The target is antibiotic biosynthesis monooxygenase from Burkholderiales.

Target sequence: MTPGCTIIGNIHGRPEKREALLALLQTFITPTRQEPGCIEYQFHVSAGDPNHFMFYENWDSREVLAQHLAMPYLQPMIEREHELLARPVHIVHFEMLAPLQAVHPTDAPDGTNRADR

Starting minibinder: SSIAAYRQIWYELILELAAEGADIDVVLYIYQSFRRIVFNYLSDPELSEEDFIEEGLRLFEEVREYFKAMGEEDVLKIVEKFEKRFIKEAKQ

Computed backbone of the complex, before any changes:
């Protein structure tokens, strides 16, 4: 119901590298969503800055988040950051205070539909 | 020694810290700090390998002192193990 941790990952790309950066960042989505304990992994661009990207992430626990951070398929980003980014990534940790809304009644095993409340 | 060898040391540290239940805020600090150190080193041709190693050692010292102050002995031993690996790698 409530994730163990929430992450906001801020990525500021170099304007001339936008297409290459987008292509790389998009490769993380499917593998990350398939990791055990990944609740949510959503990719955004800032409405006010087309070179500012953001990952919104919800993880079951702090331990599964740490396992994600060490995944080898993230290595290409770390190796290319100096070429693709205007500055280092900025990761902020949050704790969710309001639980995730159930999408479907059968997805909420406690017998109540969070969407109705 | 290669940047990849140093990266492997930091990744394995992060995994062991998480397995030991270390504070995730500290794990994230280590992760971001290491990425910043690599970013700065690769971005600035004036920085030497010695400068890169010095920044890495400074990060280990900062983390070690934090866990020492918190009395987290099992976590501190993990940090010290990986610091020794980093120093050994730096001598190659």
């Amino acid at each position: 119901m409530t994730p163990g941790c929430t992450i906001i990952g801020n990525i500021h790309g170099r304007p001339e590298k936008r297409e290459a950066l987008l292509a790389l960042l998009q490769t993380f989505i499917t593998p990350t969503r398939q990791e055990p304990g990944c609740i949510e992994y959503q990719f955004h661009v800032s409405a006010g800055d087309p070179n500012h990207f953001m990952f919104y992430e919800n993880w079951d626990s702090r331990e599964v988040l740490a396992q994600h951070l060490a995944m080898p398929y993230l290595q290409p980003m770390i190796e290319r950051e100096h070429e693709l980014l205007a500055r280092p990534v900025h990761i902020v940790h949050f704790e969710m205070l309001a639980p995730l809304q159930a999408v479907h009644p059968t997805d909420a095993p406690d017998g109540t539909n969070r969407a109705d409340r | 020694s290669s940047i990849a060898a140093y990266r492997q040391i930091w990744y394995e540290l992060i995994l062991e810290l998480a397995a030991e239940g270390a504070d995730i805020d500290v794990v994230l600090y280590i992760y971001q700090s290491f990425r910043r150190i690599v970013f700065n080193y690769l971005s600035d041709p004036e920085l030497s390998e010695e400068d890169f190693i010095e920044e890495g050692l400074r990060l280990f010292e900062e983390v070690r002192e934090y866990f020492k102050a918190m009395g987290e002995e099992d976590v501190l031993k993990i940090v010290e193990k990986f610091e020794k690996r980093f120093i050994k790698e730096a001598k190659q």

All structures and outcomes here are computed predictions, and none has been measured in an experiment.

Problem: What does L28I+Y31R do in the binder's second helix?

Solution: The pair is predicted to boost binding, and this variant becomes the incumbent. I28 keeps leucine's contact with target H93 and adds L69. R31 gives up tyrosine's contact with target I91 but stays against L69 and hydrogen-bonds to its backbone. Neither swap can be credited alone.

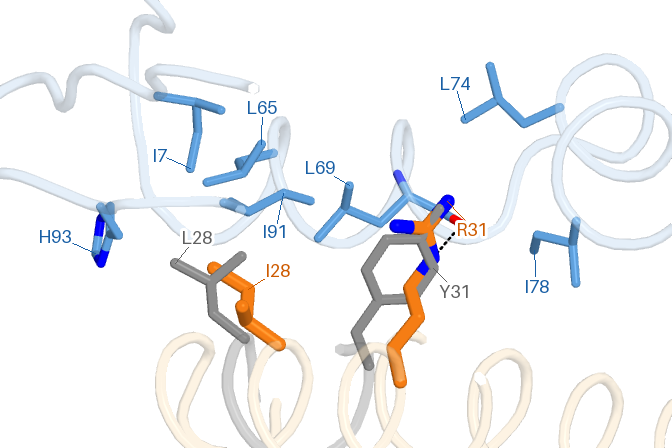
L28I+Y31R near target L69, I91 and H93, with old side chains gray, new ones orange and target residues blue. Throughout, dashed lines are the polar contacts of just the one model drawn; the text goes by what most predictions agree on, which may be fewer bonds.

Problem: How does Y11L+F39D, with a swap in each of the first two helices, fare?

Solution: It ranks far lower, and no reliable bound structure emerges. The incumbent's Y11 hydrogen-bonds to the backbone of target A70, while F39 lies against target E81, H82 and the L85 to P88 loop. Aspartate may be repelled by E81, though either swap could be responsible.

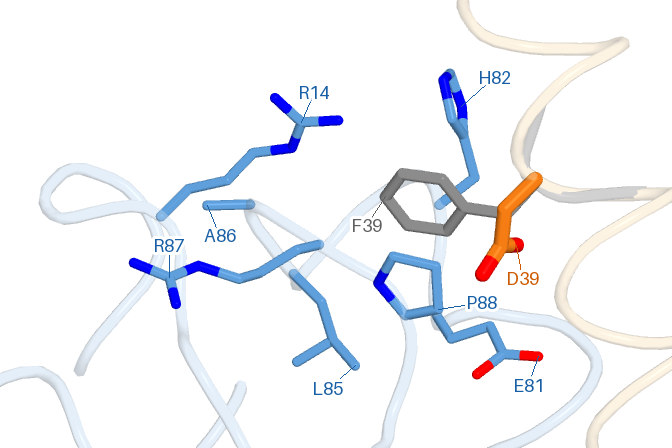
F39D, with the variant overlaid on the earlier pose, near target E81, H82 and P88.

Problem: What about L15Q in the first helix?

Solution: Predicted binding is improved, and the swap is kept. Leucine only grazes target A70, and glutamine brushes A70, P72 and Q75 just as lightly. Binder I14 now meets target A70, and Y11 trades its backbone hydrogen bond for contact with target I78. A polar residue may suit this loosely packed spot.

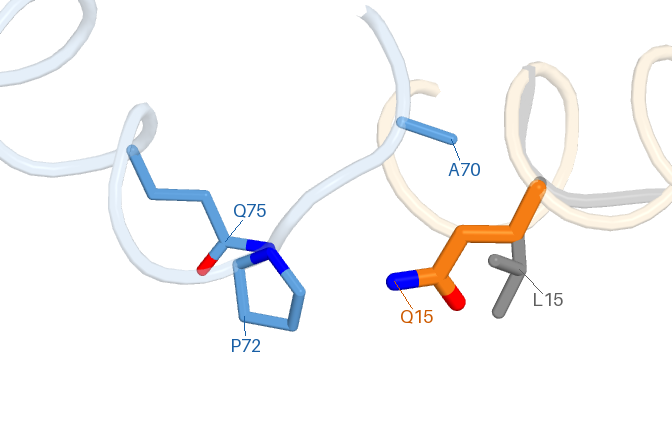
L15Q beside target A70, P72 and Q75.

Problem: Does I24M, early in the second helix, change the ranking?

Solution: The variant ranks far lower. Methionine touches the same target helix residues as isoleucine: R62, L65 and A66. Some contacts elsewhere disappear, including binder I14 with target A70, so the longer side chain may nudge the binder out of place.

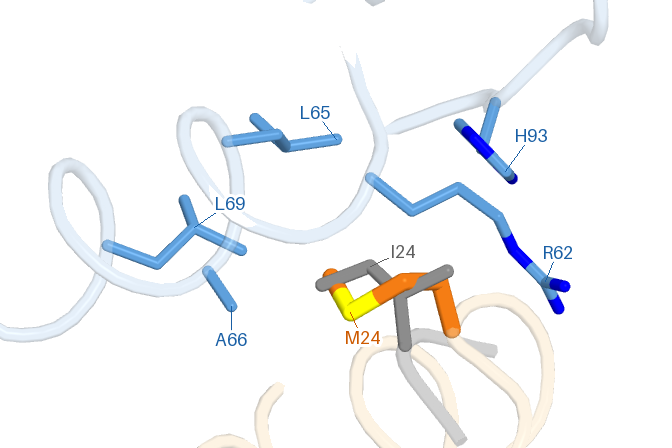
I24M facing target R62, L65 and A66.

Problem: What happens with R7V+F39L?

Solution: Predicted binding is sharply reduced, and the binder cannot be placed with confidence. In the incumbent, first-helix R7 rests against target E79, and the F39 ring spans the target's helix end and loop. Smaller side chains may cover these surfaces poorly, but their effects cannot be separated.

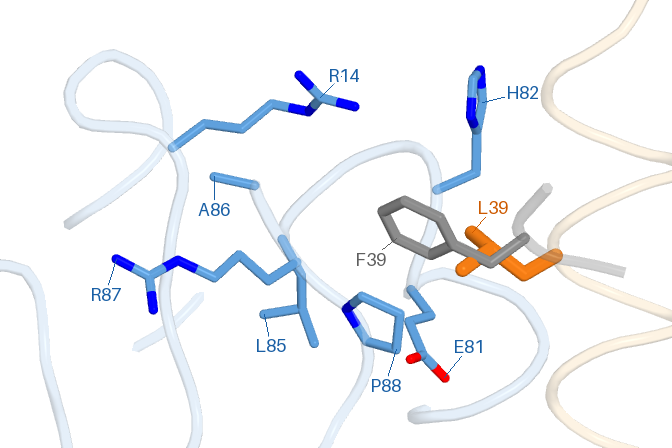
F39L among target E81, H82, R87 and P88.

Problem: How does I24V compare with the incumbent?

Solution: It is predicted to stabilize the complex and takes over as incumbent. Valine still reaches target R62, L65 and A66. Binder Q15 settles against target A70, although F39 loses target L85 and A86. Taken with methionine, this suggests that position 24 favors a compact side chain.

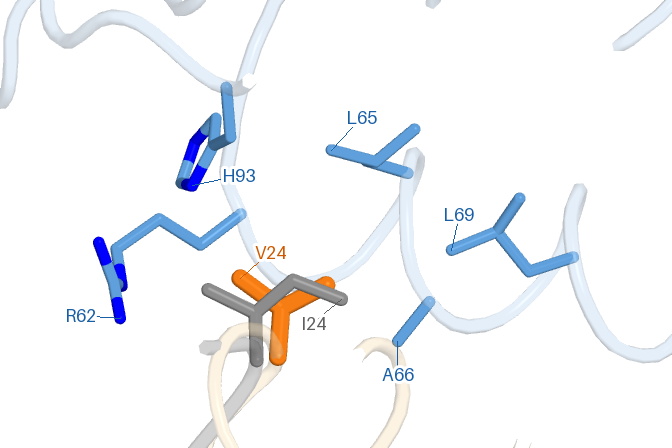
I24V beside target R62, L65 and A66.

Problem: What does adding a hydroxyl through F39Y do?

Solution: Predicted binding is essentially unchanged, so F39 stays. Tyrosine preserves the ring's packing and adds hydrogen bonds to target R14 and the backbone of L85, A86 and R87. These may only repay the cost of stripping water from the polar groups.

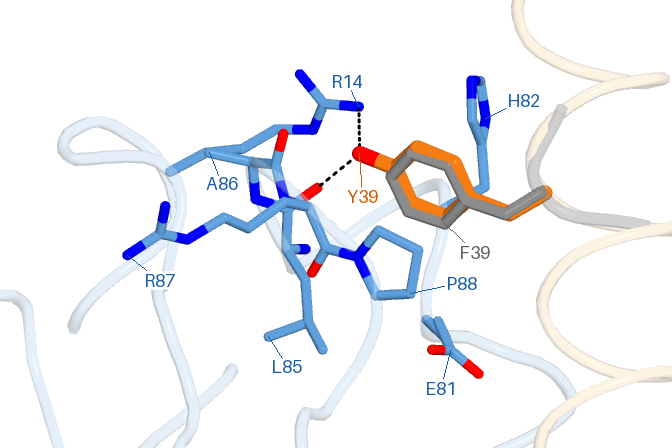
F39Y with target R14, L85, A86 and R87.

Problem: And removing a hydroxyl through Y11F?

Solution: The variant ranks about level and is not kept. Y11 touches target Q75, I78 and E79, hydrogen-bonding to E79. Phenylalanine instead lies against target A70, M71, P72 and Q75, where new packing may offset the lost bond.

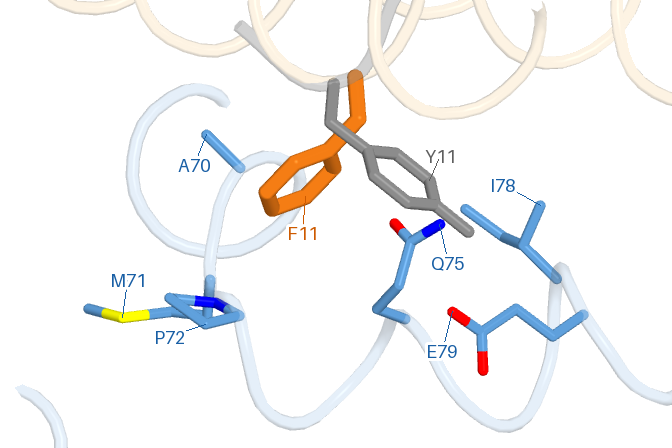
Y11F near target A70, P72, Q75 and E79.

Problem: What comes of shortening a second-helix amide with Q32N?

Solution: It is predicted to diminish binding. Q32 hydrogen-bonds to the backbone of target V89 and leans on I91 in the adjoining strand. Asparagine bonds to the I91 backbone and touches H90 instead. Glutamine's reach probably fits this stretch of the target better.

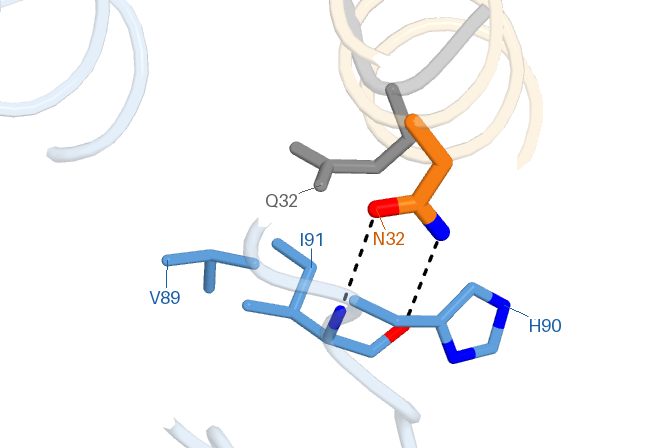
Q32N alongside target V89, H90 and I91.

Problem: How does S43D, farther along that helix, perform?

Solution: It ranks lower. Both serine and aspartate hydrogen-bond to target H82, so that contact does not explain the drop. The added charge may shift the binder, whose Y11 loses target I78 and E79.

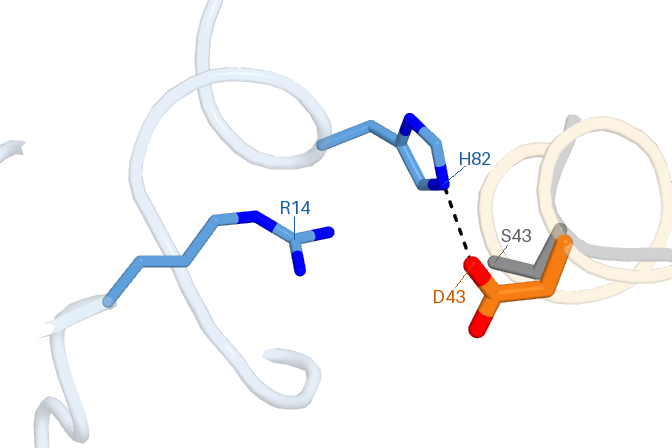
S43D with target R14 and H82.

Problem: What is the effect of F39H?

Solution: Predicted binding is reduced. Histidine keeps phenylalanine's contacts with target H82 and P88 but loses E81 and R87. The smaller, more polar ring seems to fill this site less well.

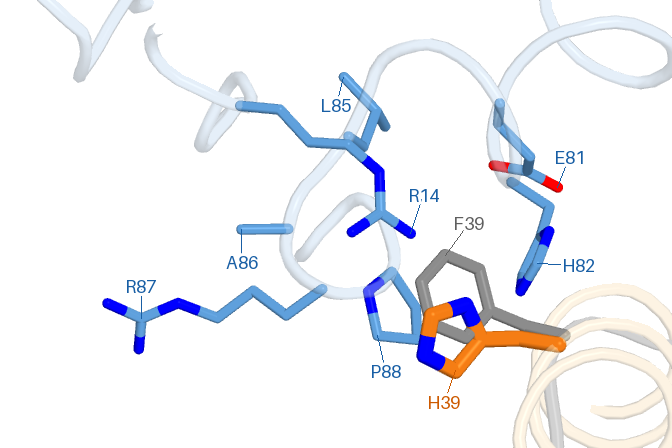
F39H amid target E81, H82, R87 and P88.

Problem: Where does R36W, in the second helix, rank?

Solution: It ranks about the same, and the incumbent stands. Arginine has no lasting target contact, whereas tryptophan lies against target R87 and P88. Extra contact with this loop evidently need not improve the prediction.

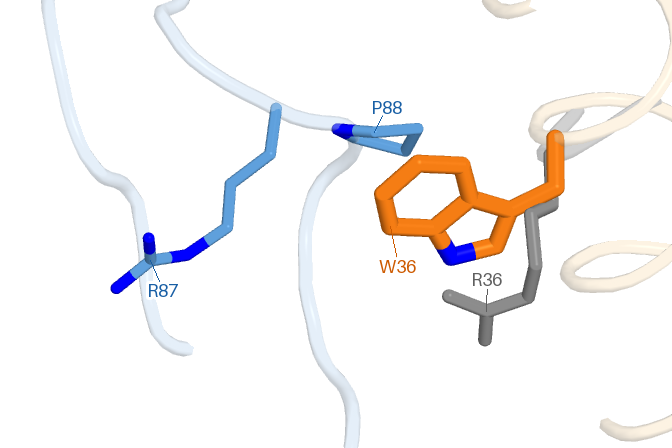
R36W next to target R87 and P88.

Problem: What does F39P do to the complex?

Solution: It is predicted to destabilize it greatly. Proline only skims target E81 and H82, the ring's loop contacts vanish, and binder S43 loses its hydrogen bond to H82. Lacking a backbone amide hydrogen, proline may also distort the helix.

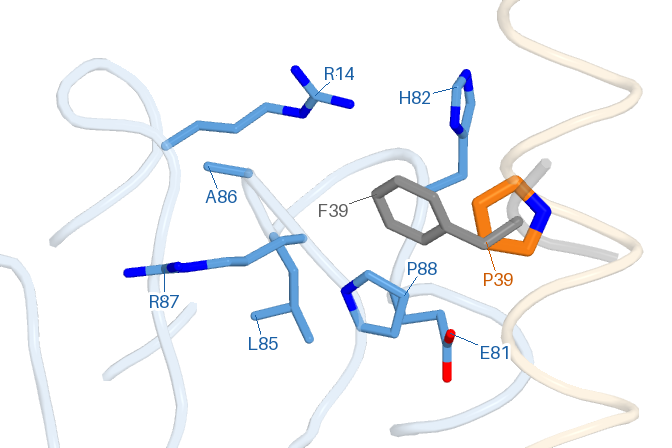
F39P near target E81, H82, R87 and P88.

Problem: How do Y11F+Q32N behave together?

Solution: The combination ranks lower. F11 trades target E79 for the A70 to P72 stretch, and N32 again moves its backbone hydrogen bond from target V89 to I91. New hydrogen bonds from binder R7, Q8 and Q15 do not compensate. The single swaps point to Q32N as the likely cause.

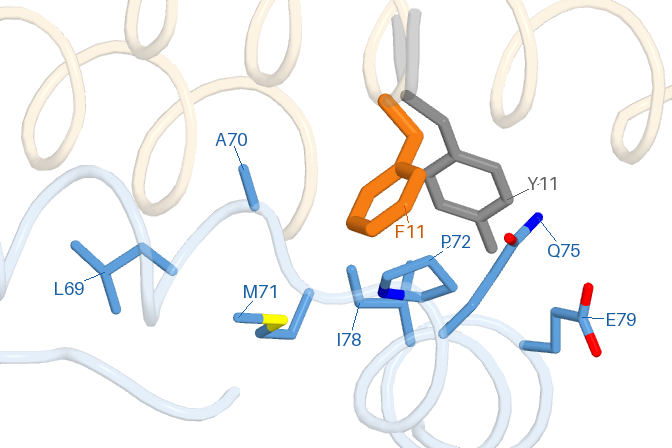
Y11F, from the paired variant, with target A70, M71, P72, Q75 and I78.

Problem: What follows from R7P+S43D?

Solution: The pair is predicted to diminish binding. P7 loses arginine's contact with target E79 and scarcely reaches I78, while D43 retains the hydrogen bond to target H82. Since S43D ranks lower by itself, proline's share is unclear.

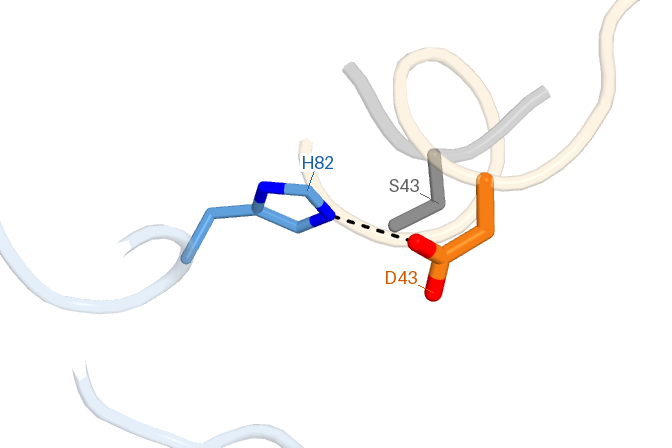
S43D, from the paired variant, beside target H82.

Problem: How does the nonpolar swap Q32M fare?

Solution: Predicted binding is greatly reduced. Methionine still touches target I91, but its side chain cannot donate glutamine's hydrogen bond to the V89 backbone. Binder Y11 also loses target I78 and E79. Together with Q32N, this suggests that both the amide and its reach matter.

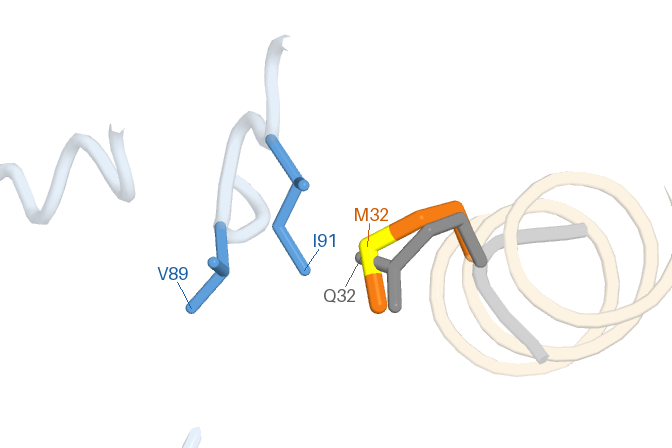
Q32M against target V89 and I91.

The best design carries L15Q+I24V+L28I+Y31R and ranks far higher than the start, with a confidently predicted interface.

Final sequence: SSIAAYRQIWYELIQELAAEGADVDVVIYIRQSFRRIVFNYLSDPELSEEDFIEEGLRLFEEVREYFKAMGEEDVLKIVEKFEKRFIKEAKQ

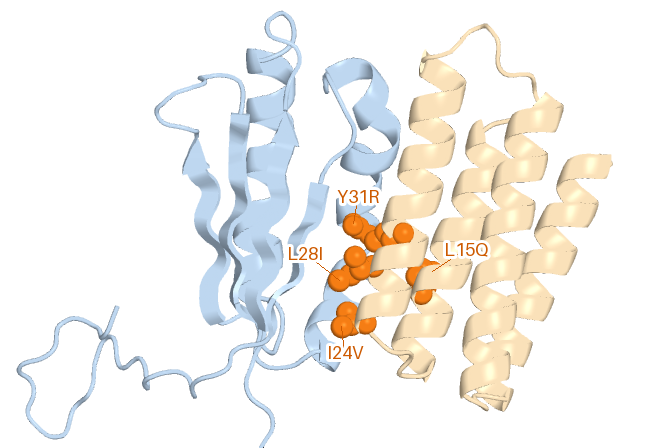
The final complex, with the target pale blue, the binder pale orange and side chains changed from the start as orange spheres.

The predictions favor a binder whose second helix carries most of the interface. At one end, they prefer compact V24 against target R62, L65 and A66, with binder D23 and D25 forming salt bridges to R62. The I28 and R31 pair engages target L69, and glutamine at 32 reaches the target's V89 backbone. Farther along, binder R35 pairs with target E81, although it is never varied. Position 39 does best with phenylalanine or tyrosine between target H82 and P88, and position 43 with neutral serine.

On the first helix, the predictions accept either tyrosine or phenylalanine at 11, against target Q75, and favor glutamine over leucine at 15. They argue against methionine at 24 or 32, a shorter amide at 32, aspartate at 43, and histidine or proline at 39. Added hydrogen bonds or bulk around the target's R87 and P88 bring no predicted gain by themselves.